# Shaping a minibinder against a head-tail adaptor

The target, a head-tail adaptor from Nocardiopsaceae: MPLMTPHRVMVRHQTSDGRDAYGNETFSWVEAQADVYLSAEEARADAETNIGEHRWRLIAPASLRLERGDRIEWGGRAFTVTAAPFAPLDPVTGAPTHIEAAIEEAS

The starting binder, 89 residues long: MSEKDREILEELKELKSKLKIVLERLKTEDLTKEEYEAYKYFLRYVIHFIEYVAKLKSDDEEVKKELREVKELYDEVKKLIEEKERKLN

Backbone model:
Amino acid sequence: MPLMTPHRVMVRHQTSDGRDAYGNETFSWVEAQADVYLSAEEARADAETNIGEHRWRLIAPASLRLERGDRIEWGGRAFTVTAAPFAPLDPVTGAPTHIEAAIEEAS
Amino acid sequence: MSEKDREILEELKELKSKLKIVLERLKTEDLTKEEYEAYKYFLRYVIHFIEYVAKLKSDDEEVKKELREVKELYDEVKKLIEEKERKLN
């Protein structure tokens, strides 16, 4: 389990709430606090889009349940998990040690 | 030594041990692409931990020593992975 979890965040996960009277799917948010490590990634220079300026990495204990599309809130800042998180395997033991996720800051 | 310094020291020593094992394998074996990728993910975690510890600016001499040793091993492993991956292309 990684020791570097200095950032207290709120993780929000959207779940289906069934359908309304018109058959449209409805949703609600489930939230939980977590201690994680947030790091701004050095932007790959893509001057045409500026998309790389908002890319961050989240590192967290393997116990954190996180999915693509989840929202991360930290100190008034908001991020979205942009790809399925993954759990790198320890190169010596072969066991998962933590999870990593690409996240993007909302403006 | 604070409790936080003790926990950091234990992690630094564990990372050092793992880096030594990885380095020995890189020197003595040809690895699969999947194994090189796994080692690169491990190195990414290590460099983030190094940076985290550096930002804490601990005054503990043992922490400073172990951090330096982990940095040296990290650099050595990274260089060797880069050299070996170049030969695969």

The site spans the target's N-terminal stretch, a strand surface bearing Y37, R57 and I59, and a loop running through F86 to V92. The binder faces it with helices 1 and 2. Every structure and binding effect described here is computed, not measured. Each mutant is made from, and compared with, the parent sequence, meaning the best design so far.

## The target's loop and N-terminus

Would F42V, in helix 2, bind better or worse than the parent sequence?

Result: far worse, by prediction. Binder F42 rests against target P91, and with valine there is no reliable model of the complex. Aromatic rings stack well on proline, and valine is probably too short to substitute.

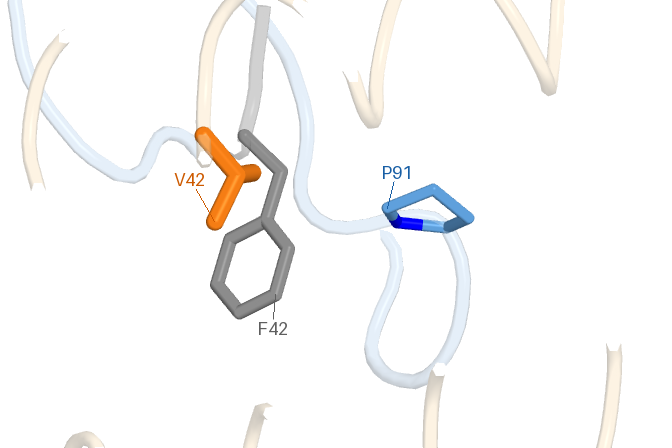
F42V beside target P91, with the old side chain gray, the new one orange and target residues blue. Here and below, any dashes link polar atoms that lie close in one sampled model; the discussion ignores those that don't recur across predictions.

Should we worry that E11Q, in helix 1, might harm binding?

Result: yes, binding is predicted to worsen. Binder E11 lies against target L3, while the glutamine mutant finds no convincing placement. The replacement keeps the length and removes the charge, so charge may matter, although the contacts show no salt bridge to explain why.

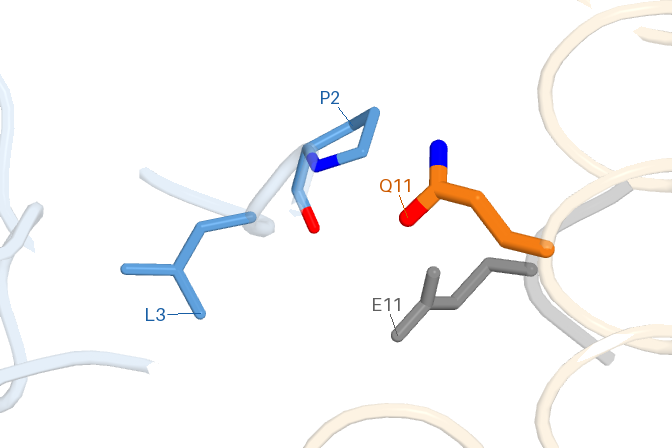
E11Q with target P2 and L3.

True or false: K18I, also in helix 1, binds less tightly than the parent sequence.

Result: true, it is predicted to bind much less tightly. Binder K18 touches target D90 and V92 and forms a salt bridge with D90. Isoleucine cannot pair with an acid, which may be why this mutant has no dependable docked structure.

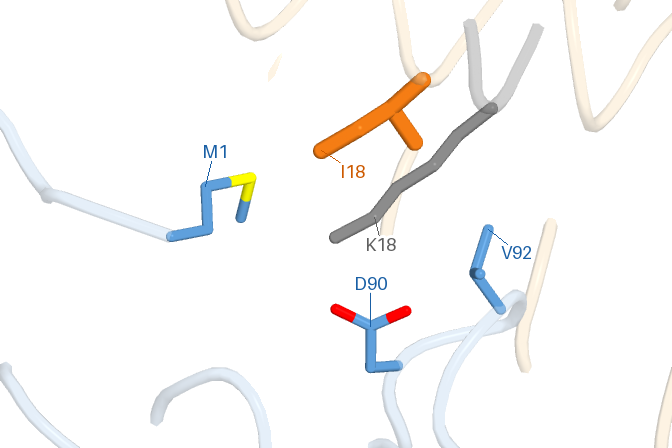
K18I with target M1, D90 and V92.

Up, down or flat: binding after E11D?

Result: up, in the prediction. The shorter acid trades target L3 for P2. Nearby, binder E14 gains a hydrogen bond to the backbone of target M1, binder L15 meets target P2, and binder K18 reaches target M1. Keeping the charge on a shorter side chain seems to let the target's N-terminus settle along helix 1. E11D joins the parent sequence.

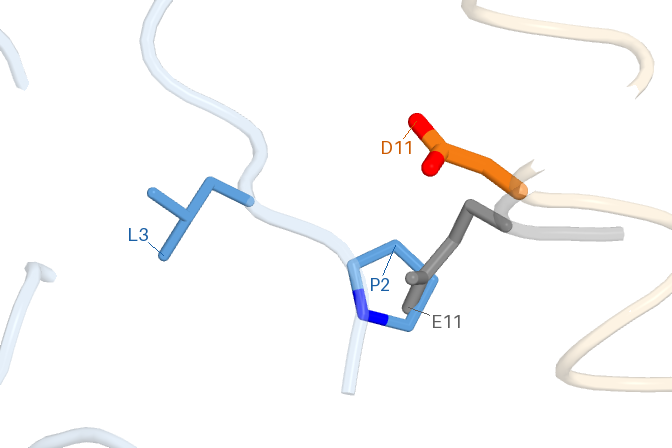
E11D with target P2 and L3.

Does A38I, in helix 2, make a better or a worse binder?

Result: a better one, as modelled. Binder A38 has no lasting contact with the target, whereas isoleucine reaches target L89 and P91. It likely fills spare room beside these nonpolar loop residues. A38I is carried forward.

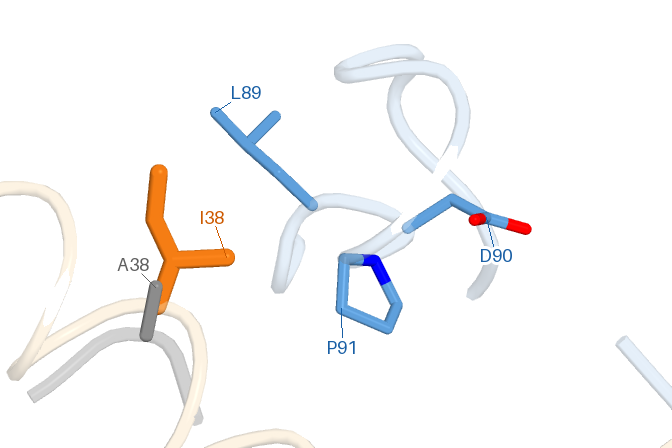
A38I with target L89, D90 and P91.

## Helix 2 and the binder's outer surface

Is F49Y a cause for concern?

Result: no, predicted binding is about the same. Either ring at binder position 49 sits against target P2 and M4, though binder E14 loses touch with P2 in the mutant. The added hydroxyl appears tolerated but brings no gain, so F49 stays.

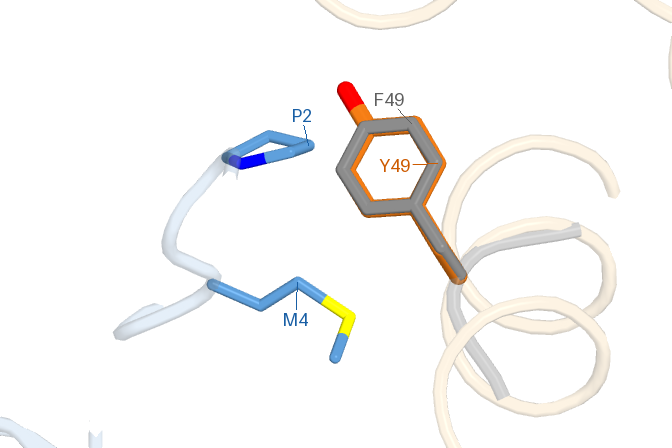
F49Y with target P2 and M4.

True or false: F42A weakens binding.

Result: true, and the predicted loss is large. Binder F42 by now touches both target M1 and P91, and the alanine mutant cannot be placed with confidence. As with valine, a small side chain presumably leaves a gap where the ring was.

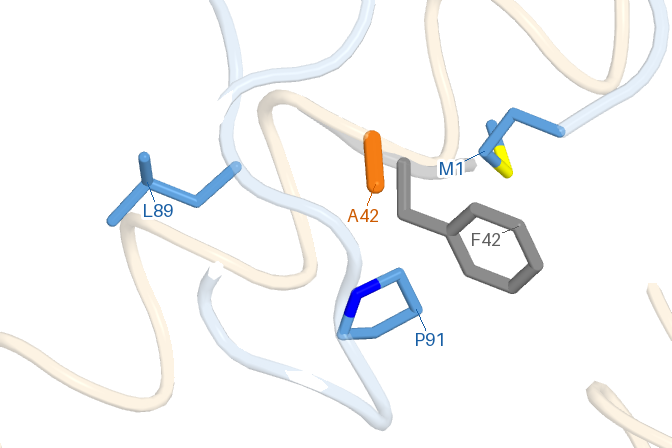
F42A laid onto the earlier design's pose, with target M1, L89 and P91.

Does binding rise, fall or hold after E37Q?

Result: it holds, according to the prediction. Neither glutamate nor glutamine at binder position 37 keeps in contact with the target, so the charge there seems unimportant. The parent sequence is unchanged.

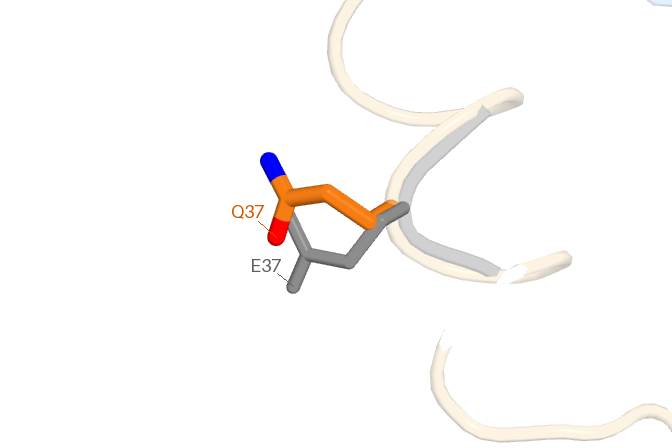
E37Q, with no target residue near enough to draw.

Would Y36L, I47L, H48A and K55E together bind better or worse?

Result: better than the parent sequence, by prediction. Binder positions 36, 47 and 55 make no sustained target contact before or after. Binder H48 leans on target Y37 and I59, while alanine only grazes target M4, Y37, R57 and I59. Less bulk might ease the helix onto the strands, or the other replacements might help the binder's fold, but no mutant separates these possibilities. All four are kept.

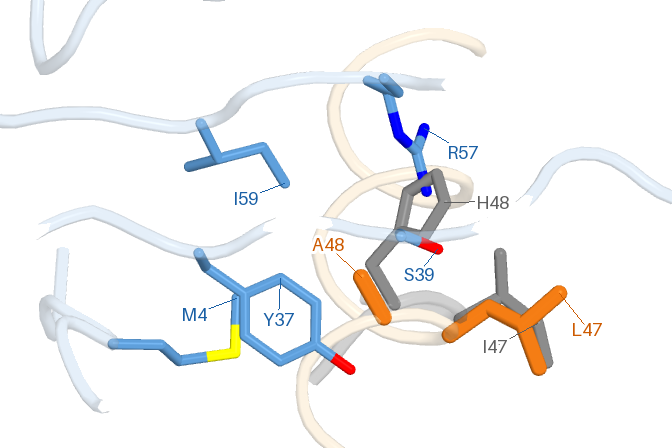
H48A and I47L with target M4, Y37, S39, R57 and I59.

Should L88M, in helix 3, worry us?

Result: no, it seems to leave predicted binding alone. Binder position 88 stays clear of the target with either of these similar nonpolar side chains. The parent sequence keeps leucine.

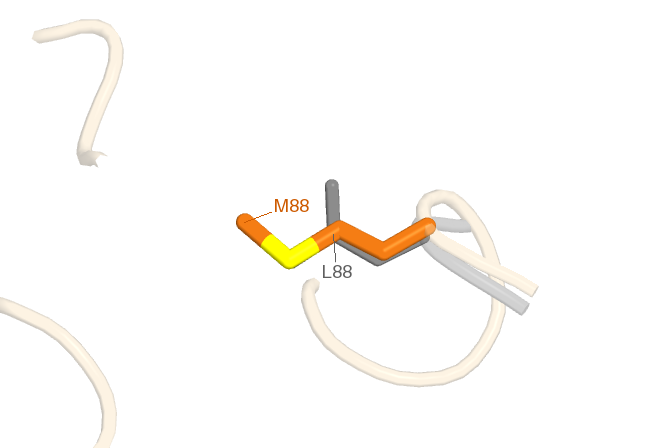
L88M, with no target residue close enough to show.

## The strand surface and the edges of the site

True or false: combining D11E, L15I, R44N and A48M loosens binding.

Result: true, the mutant is predicted to bind less tightly. Binder positions 11 and 15 both let go of target P2, with E11 just brushing L3, and binder E14, K18 and F42 lose contacts with target M1. Binder N44 only skims target R57 and E100, removing the close pairing of like charges between R44 and R57, while binder M48 presses on target R57 and I59. The weakened hold on the N-terminus plausibly outweighs any benefit, though no single replacement can be blamed. None is kept.

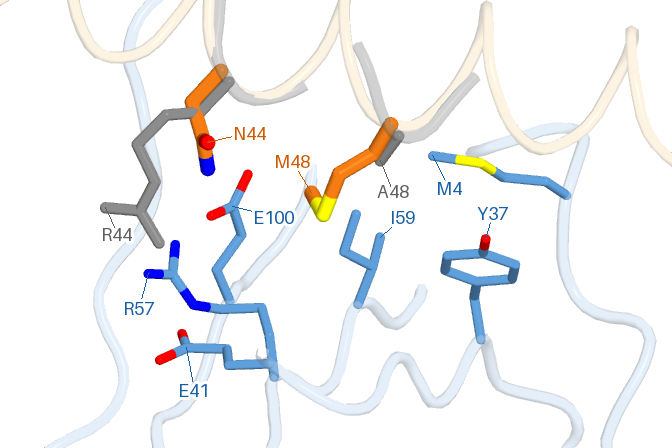
A48M and R44N with target M4, Y37, E41, R57, I59 and E100.

Up, down or flat: binding after L15Y?

Result: sharply down, as computed. Binder L15 touches target P2, and tyrosine adds contact with M1 and a hydrogen bond to the P2 backbone. However, binder E14 loses its packing on target M1, and binder Y45 leaves target M1 and P2 for L3 and the backbone of M4. The larger ring seems to disturb its neighbors' hold on the N-terminus. L15 stays.

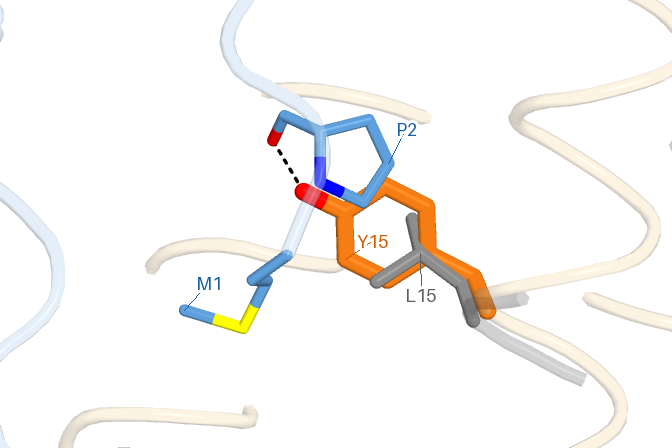
L15Y with target M1 and P2.

Is I38Y better or worse than the parent sequence?

Result: far worse, in the prediction. Tyrosine keeps isoleucine's contact with target L89 and hydrogen-bonds to the backbone of L89 and D90, but gives up P91. The backbone of binder A48 also gains a hydrogen bond to target Y37. These bonds apparently cannot make up for a poorer fit against the loop, so I38 remains.

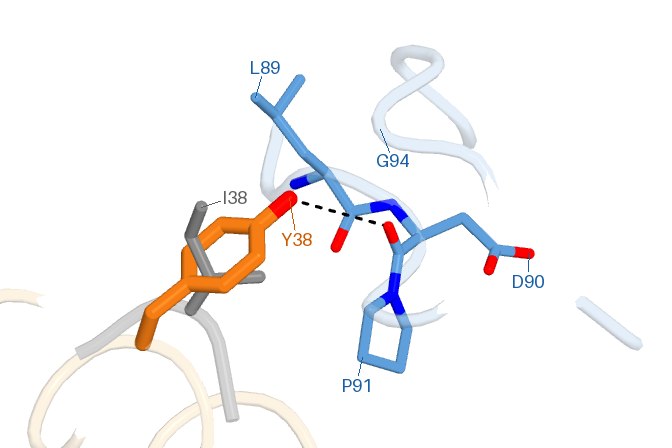
I38Y with target L89, D90, P91 and G94.

Might E34R, in helix 2, spoil binding?

Result: no, predicted binding hardly moves. Binder E34 has no regular target contact, and arginine only just reaches target L89. The position is probably too peripheral for a charge reversal to matter, and the replacement is not adopted.

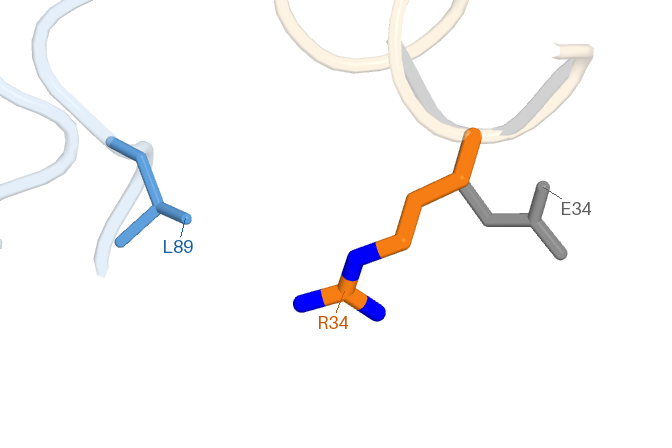
E34R with target L89.

True or false: F49N binds less tightly than the parent sequence.

Result: true, predicted binding is weaker. Asparagine keeps target M4 but loses P2. Binder Y45 shifts off target M4 and picks up L3, binder D11 meets target M4, and the binder's A48 backbone hydrogen-bonds to target Y37. Since tyrosine is tolerated here, a ring seems to cover this nonpolar patch better than a small amide can. F49 is retained.

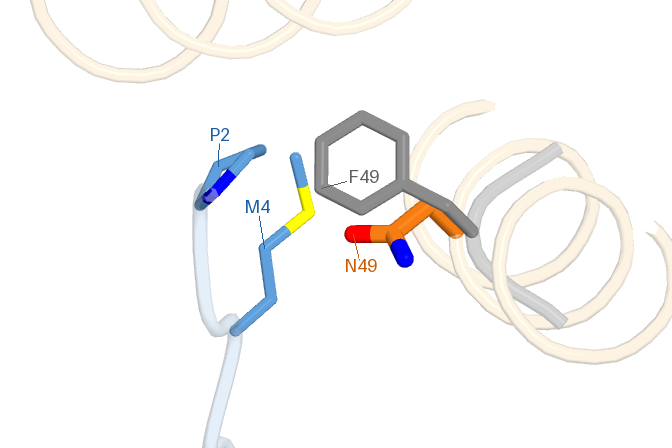
F49N with target P2 and M4.

## The middle of helix 2 and its neighbors

Which way does binding go after D11E, R44F, Y45Q and E51G?

Result: down, by a large predicted margin, and no trustworthy complex emerges. In the parent sequence, binder Y45 touches target M1, P2, M4, I59 and H98 and hydrogen-bonds to the P2 backbone. Binder D11 meets target P2, R44 lies against target R57, and E51 grazes target Y37 and S39. Losing the tyrosine is a likely cause, but glycine can also weaken a helix, and the effects cannot be separated. The set is dropped.

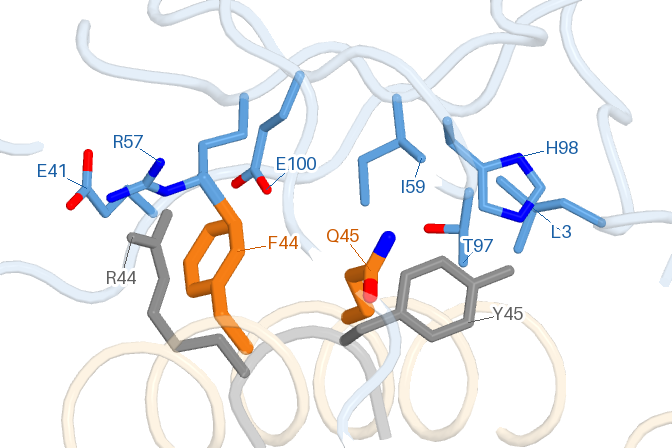
Y45Q and R44F with target L3, E41, R57, I59, T97, H98 and E100.

Would R25N, I38V, R44M and Y45L together bind better or worse?

Result: much worse, by prediction, with no credible docking. Binder R25, in helix 1, hydrogen-bonds to the backbone of target P91, and asparagine may be too short to do so. Valine trims the side chain facing target L89 and P91, methionine removes the charge beside target R57, and leucine lacks Y45's ring and hydroxyl. Several of these could contribute, and none is carried forward.

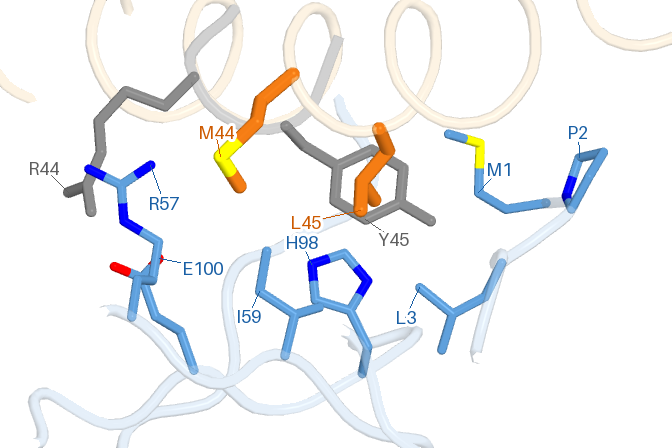
Y45L and R44M with target M1, P2, L3, R57, I59, H98 and E100.

Should we worry about combining R25I, F42L, R44Y and A48Y?

Result: yes, binding is predicted to worsen greatly, and the mutant's position on the target is uncertain. Isoleucine cannot make binder R25's hydrogen bond to target P91, leucine removes the ring touching target M1 and P91, and two tyrosines may crowd target R57 and I59. The result fits the other replacements at binder position 42 without isolating it. The parent sequence stands.

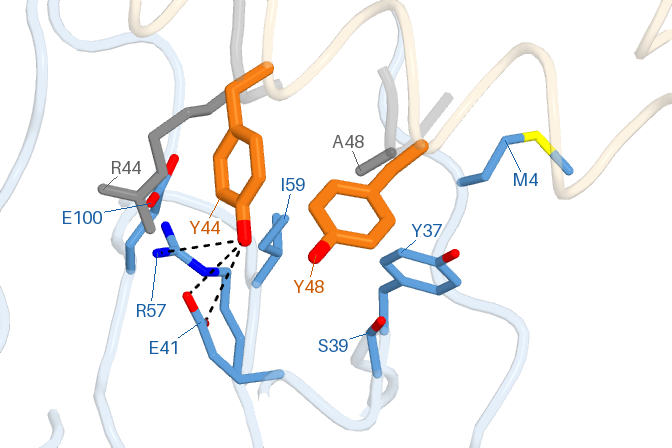
A48Y and R44Y with target M4, Y37, S39, E41, R57, I59 and E100.

## What this target wants

The best design carries E11D, Y36L, A38I, I47L, H48A and K55E. It is predicted to bind far better than the starting binder, with a confidently modelled interface.

Its sequence: MSEKDREILEDLKELKSKLKIVLERLKTEDLTKEELEIYKYFLRYVLAFIEYVAELKSDDEEVKKELREVKELYDEVKKLIEEKERKLN

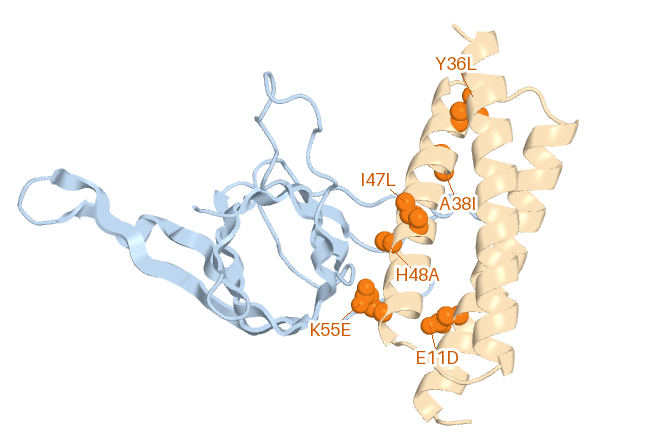
The final complex, with the target pale blue, the binder pale orange and the side chains that differ from the start as orange spheres.

At the target's loop, the predictions favor nonpolar cover for P91: phenylalanine at binder position 42 and isoleucine at 38, alongside V22 and Y39. They also favor lysine at binder position 18, paired with target D90.

At the target's N-terminus, they favor a short acid at binder position 11, leucine at 15 and an aromatic ring at 49. Binder Y45 links this region to target I59 and H98, and binder R25 holds the loop's backbone. Both look worth keeping, though they are only tested in groups. The same caution applies to a small residue at binder position 48, and no mutant shows a net benefit from replacing binder R44, despite its closeness to target R57.

The predictions argue against shrinking binder position 42, removing the charge at 11 or 18, putting a small polar residue at 49, or placing tyrosine at 15 or 38, where new hydrogen bonds come with lost packing. The replacements tried at binder positions 34, 37 and 88 make little predicted difference.